Reading a minibinder's interface with a prophage protein

The starting design is a helical minibinder of 74 residues that lays its second and third helices against a prophage protein from Enterobacteriaceae. All structures and binding outcomes here are computed, not measured.

Target sequence: MRDDRFNSLKQEFSGVPDDAADALSSISEIMRVAFFFLCTDERRDTGLNILDIAANYADFVTEAVLRKTTDGD

Starting design: PRTRRERRVERILRRAEEMIDELERRGERGYARLARRIVGIFDNAEAEGPLSDAEVAGAERFEAFVERLLERAQ

Binder helix 2 sets Y31, L34, I38, I41 and F42 along a largely nonpolar target surface that includes F13, V16, I30, F37, I50 and I53. The end of this helix and the following loop gather around target R43, while helix 3 runs back across target F36, V33 and E29. Substitutions always refer to the binder, and each variant is compared with the baseline, the best design so far.

The first variant carries R37H, E48D and A57K. Binder R37 and E48 form salt bridges with target E12 and R43, respectively, and A57 rests on target F36. Introduce these substitutions and predicted binding hardly shifts, so the baseline stays. Both bridges disappear, while H37 still touches target I53 and K57 meets target F36. Neither bridge seems indispensable.

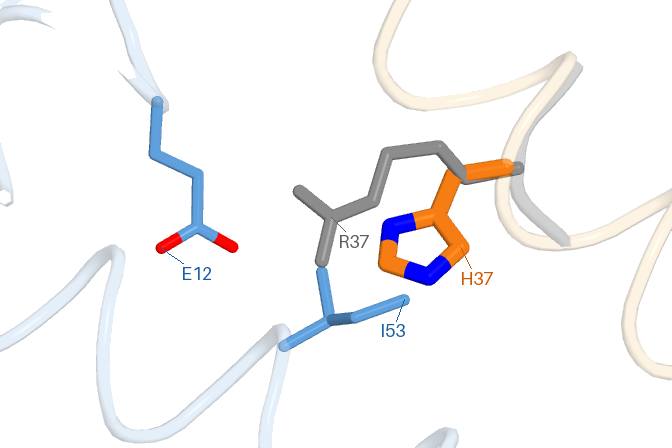
R37H beside target E12 and I53, with the old side chain gray, the new one orange and target residues blue. In every panel, a dashed line is a polar contact in that particular model; the text counts only contacts that most of the models share.

Next come Y31Q and I41V. Binder Y31 lies against target V16 and P17 and hydrogen-bonds to S26 and Y57; binder I41 touches target T46, N49 and I50. This variant is predicted to underperform the baseline by far. Valine keeps the same partners, but glutamine retains only P17. Lost nonpolar surface at either position could be responsible.

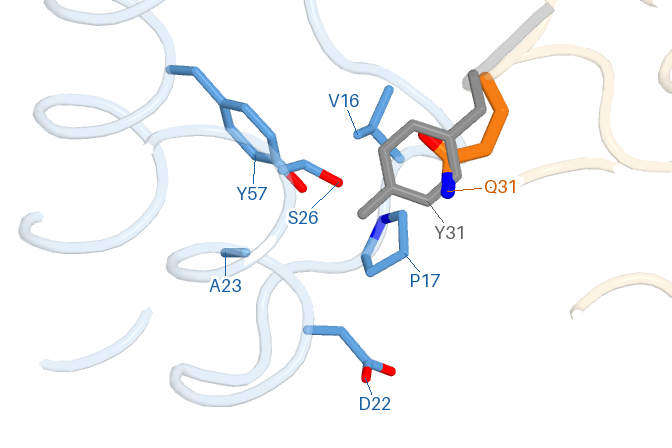
Y31Q with target V16, P17, S26 and Y57.

F42R, E48K and R61Y change a ring resting on target V33 and F37 and the salt-bridge partners of target R43 and E29. This variant's computed binding is weaker than the baseline's. Both bridges go, positions 42 and 61 lose target V33, and binder Y31 loses its hydrogen bonds. Placing arginine's charge against a nonpolar patch may contribute.

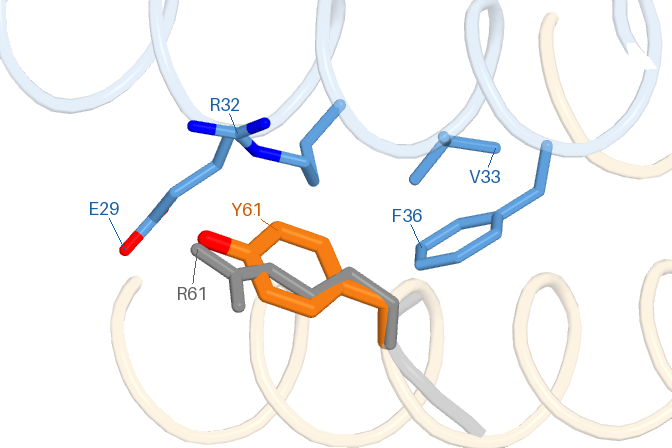
R61Y with target E29, R32, V33 and F36.

E28Y, A57M and G58I follow. Binder E28 grazes target P17, A57 rests on target F36, and G58 lies just at the edge of target V33, F36 and F37. Make these substitutions and predicted binding falls steeply. No reliable bound arrangement emerges. One possibility is that the helices approach too closely at position 58 to admit a branched side chain.

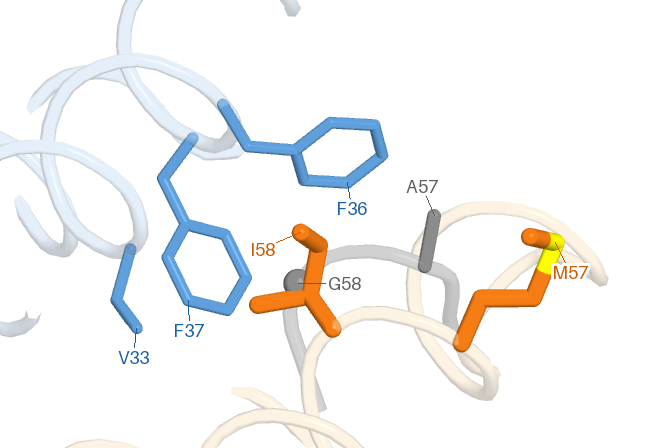
G58I and A57M with target V33, F36 and F37.

P50K and R72L alter a loop proline whose backbone hydrogen-bonds to target R43 and an arginine paired with target D22. The resulting binder is expected to fall far short of the baseline. The backbone bond survives, but the D22 bridge goes, as does that between binder E48 and target R43. Losing proline's rigidity may loosen the loop, though the two substitutions cannot be separated.

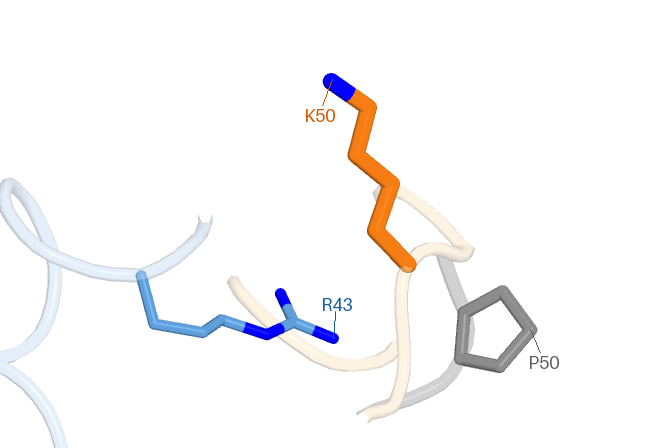
P50K beside target R43, with the old binder laid onto the new pose.

Y31F and E48Y remove the hydroxyl that bonds to target S26 and Y57 and the charge that pairs with target R43. Here modelled binding is weaker than the baseline's. F31 still lies against target V16, P17 and S26 but makes no hydrogen bonds, and Y48 only brushes R43. The combined polar losses may explain the decline.

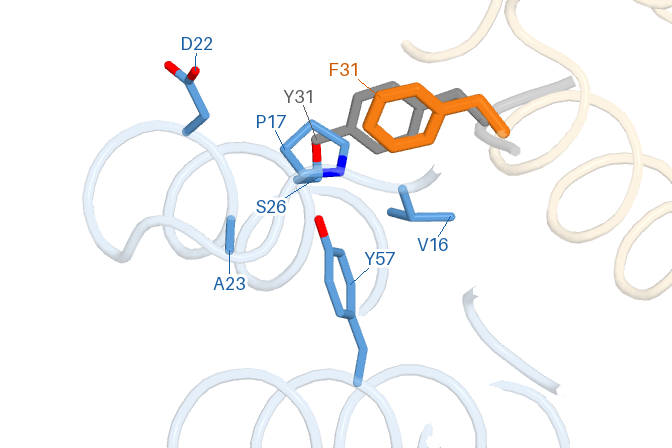
Y31F with target V16, P17, S26 and Y57.

G30I and L69V change residues that skim the target, G30 at its S14 to V16 loop and L69 at its S26. Introduce them and the prediction is a large decline in binding. The binder cannot be placed with confidence, so there are no new contacts to read. Isoleucine may crowd the target loop where glycine leaves room.

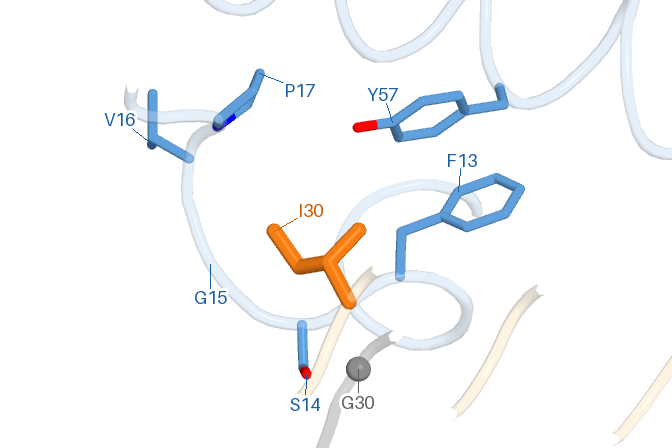
G30I with target F13, S14, G15, V16 and P17.

The next variant combines L34V, A57V and R61Q. Binder L34 touches target F13 and I53, and A57 touches target F36. Binder R61 pairs with target E29 and lies across V33, F36 and the similarly charged R32. This binder is predicted to roughly match the baseline, which stays. V34 keeps target F13, V57 keeps F36, and Q61 keeps only V33. Relief from charge repulsion may offset the lost contacts.

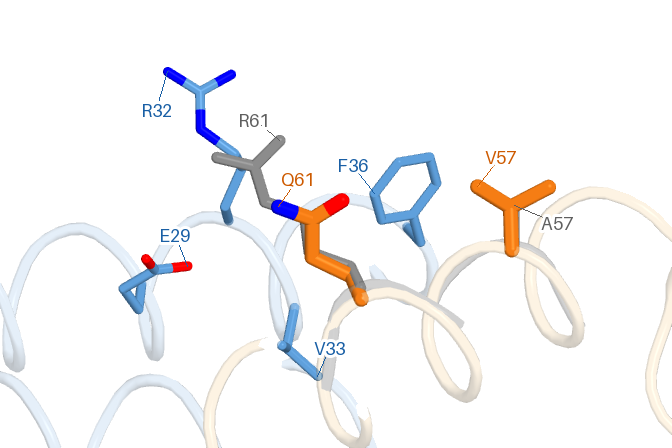
R61Q and A57V with target E29, R32, V33 and F36.

L34Y, E55K and F62L replace the leucine on target F13 and I53, a glutamate paired with target R43, and a ring on target V33. The binding computed for this variant is far weaker than the baseline's. Y34 turns to target S26 and I30, binder Y31 loses S26, and L62 meets target F37. K55 puts a positive charge beside R43, so repulsion and disturbed packing are both plausible causes.

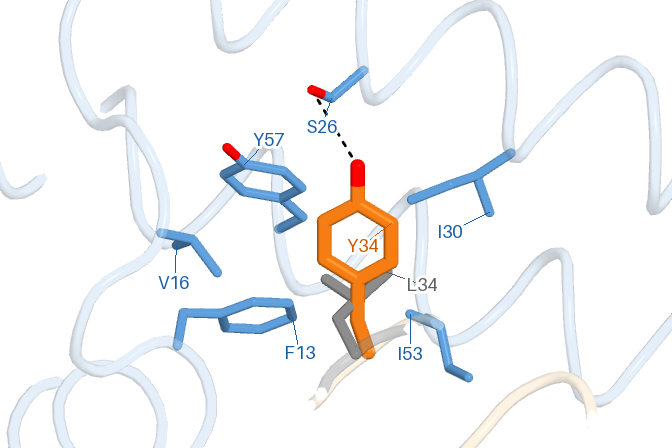
L34Y with target F13, S26, I30 and I53.

Y31W, F62Q and L69Y alter the tyrosine at target V16 and P17, the ring on target V33, and a leucine grazing target S26. Put them in and expected binding drops sharply. No dependable pose results. Larger rings might crowd one end of the interface, while glutamine would offer V33 less nonpolar cover.

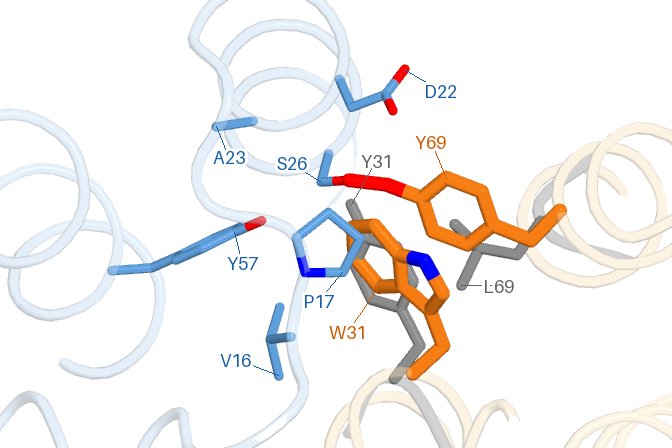
Y31W and L69Y with target V16, P17, D22, S26 and Y57.

R33K, F42Y and A54E come next. Binder R33 hydrogen-bonds to the backbone of target E12 and S14, F42 rests on target V33 and F37, and A54 scarcely reaches target F36. This binder is modelled to trail the baseline by a wide margin. K33 bonds to the target's Q11 backbone instead, Y42 and E54 keep the same neighbours, and binder L34 loses target F13. The shifted attachment or added polarity near the target's rings may be costly.

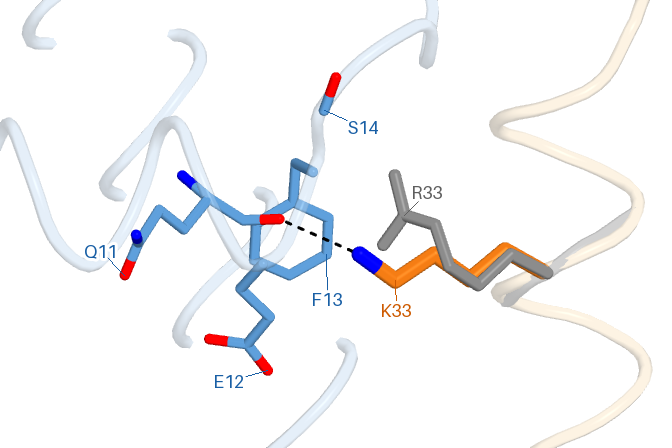
R33K with target Q11, E12, F13 and S14.

Y31Q, I38Y and E48Y change the tyrosine bonded to target S26 and Y57, the isoleucine on target I30, and a partner of target R43. This variant's predicted binding is much weaker than the baseline's, and its placement is uncertain. Y31Q and E48Y have each appeared in a variant that still docks, so crowding by Y38 is a reasonable suspicion.

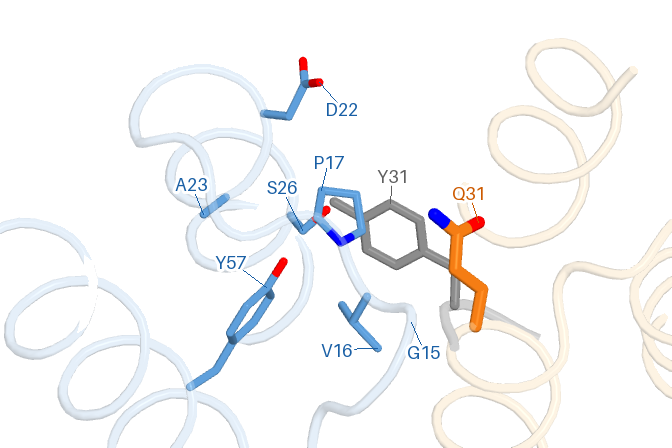
Y31Q with target G15, V16, P17, S26 and Y57.

I41L, A54I and R61Q replace the isoleucine on target T46, N49 and I50, the alanine just reaching target F36, and the arginine between target E29 and R32. Introduce these and predicted binding improves, so all three enter the baseline. L41 keeps target N49 and I50, I54 settles against target F36 and C39, and Q61 hydrogen-bonds to E29. Added nonpolar contact and less repulsion from R32 may outweigh the salt bridges lost at target E29 and R43, though no substitution can be credited alone.

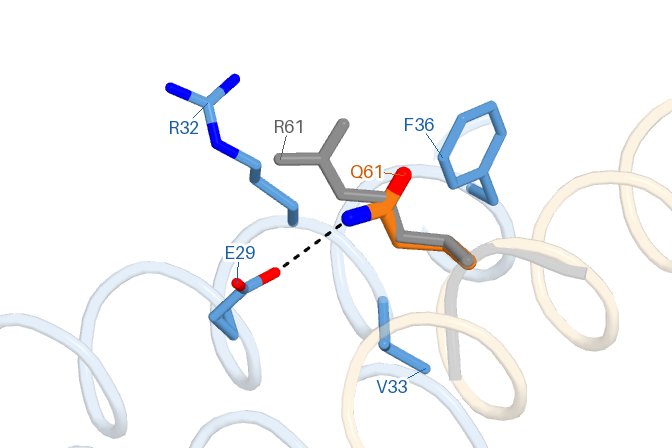
R61Q with target E29, R32, V33 and F36.

P50A, G58L and R68Y are made on this baseline, where the P50 backbone bonds to target R43, G58 skims target V33, F36 and F37, and R68 pairs with target E29. The variant is predicted to underperform the baseline greatly and has no trustworthy pose. As with G58I, bulk at position 58 may hold the helices apart, although neither substitution is tested alone.

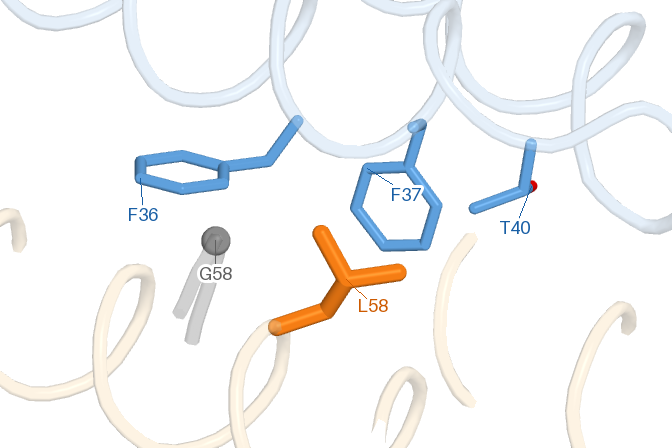
G58L with target F36, F37 and T40.

F42L and A57R change residues resting on target F37 and F36, respectively. This variant's computed binding is stronger than the baseline's, and both substitutions are carried forward. Each position keeps its partner, while binder L34, I38 and E55 gain contact with target Y57, I50 and T40, respectively. Binder P50 loses its bond to target R43. The smaller leucine may let the helices settle differently, and arginine's long stem may cover F36 better.

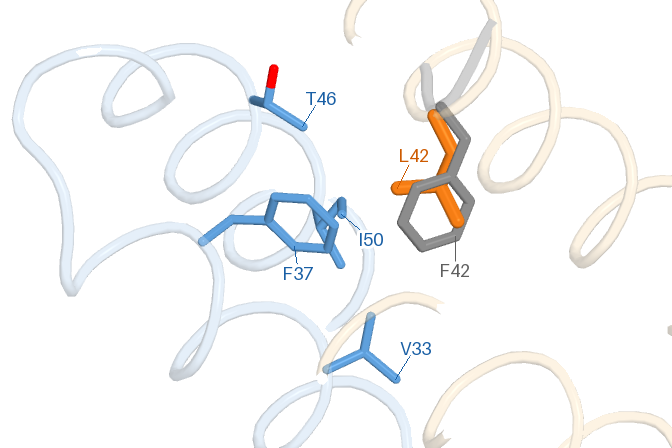
F42L with target V33, F37, T46 and I50.

G30S, Y31P and Q61R alter the glycine beside the target's S14 to V16 loop, the tyrosine on target V16, P17 and S26, and the glutamine across target R32, V33 and F36. Make these substitutions and modelled binding declines steeply. S30 bonds to the target's S14 backbone and R61 regains target E29, but P31 hardly meets the target. Proline lacks a backbone amide hydrogen and may also distort helix 2.

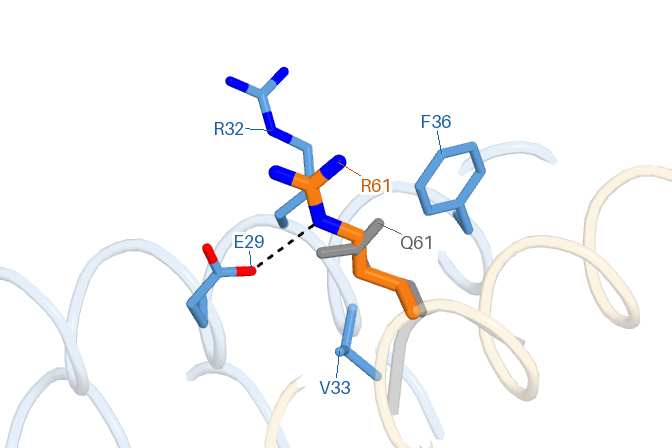
Q61R with target E29, R32, V33 and F36.

A16S in helix 1 and N44E in helix 2 change residues without any consistent target contact. This binder is expected to perform about as well as the baseline, which is retained. Neither new side chain engages the target, which probably explains the lack of effect.

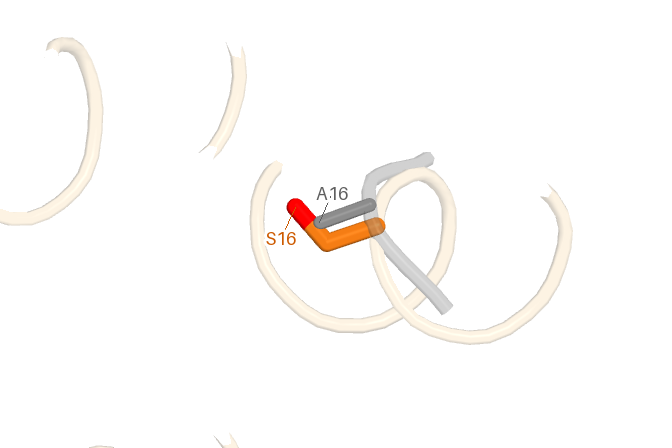
A16S, with no target residue close enough to be drawn.

L42M, I54F and L69F replace the leucine on target F37, the isoleucine on target F36 and C39, and the leucine grazing target S26. Predicted binding for this variant is far weaker than the baseline's. M42 and F54 keep those partners, F69 reaches target P17, and binder E55 loses its hydrogen bond and packing with target T40. These modest changes do not readily explain so large a decline.

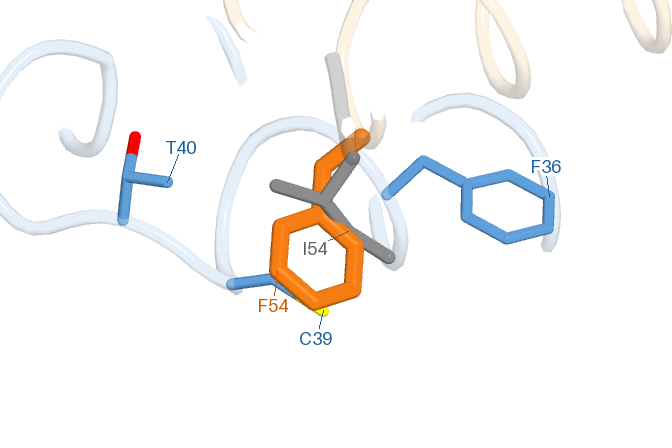
I54F with target F36, C39 and T40.

Y31L, G40R and Q61R change the tyrosine on target V16, P17 and S26, a glycine with no lasting target contact, and the glutamine across target R32, V33 and F36. Introduce them and predicted binding stays about level, leaving the baseline in place. L31 keeps only target P17, R40 finds no partner, and binder R61 and R72 form salt bridges with target E29 and D22. Tyrosine is evidently replaceable in this setting, perhaps because leucine stays nonpolar and the bridges compensate.

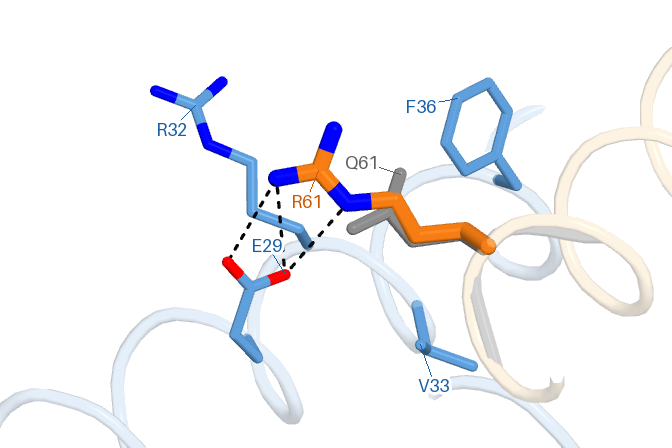
Q61R beside target E29, R32, V33 and F36.

The best design overall carries I41L, F42L, A54I, A57R and R61Q, and it has a confidently modelled interface and stronger predicted binding than the start.

Final design: PRTRRERRVERILRRAEEMIDELERRGERGYARLARRIVGLLDNAEAEGPLSDIEVRGAEQFEAFVERLLERAQ

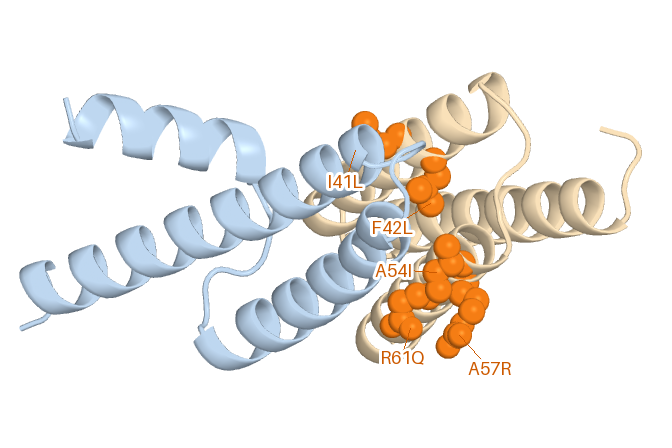
The final complex, with the target pale blue, the binder pale orange and side chains that differ from the start as orange spheres.

Against this target, the predictions favor nonpolar side chains of well-matched size. On binder helix 2, aliphatic residues at 34, 38, 41 and 42 cover target F13, Y57, I30, I50 and F37. Tyrosine at 31 supplies both packing and a hydrogen bond, although leucine is tolerated in one combination. On helix 3, the favored design sets isoleucine at 54 and arginine at 57 against target F36, with phenylalanines at 62 and 65 over target V33 and I30.

Around this core, the predictions favor keeping binder R33 at the target's S14 backbone and E55 beside target T40 and R43. Position 61 accepts glutamine or arginine, and the salt bridges from positions 37 and 48 appear dispensable. The predictions disfavor bulk at binder G30 and G58, proline or glutamine at 31, rings at 34, 38 or 54, added polarity at 42, and positive charge at 55. Variants replacing P50, F62 or L69 also fare poorly. Because every variant combines substitutions, each of these preferences is an inference from changes made together.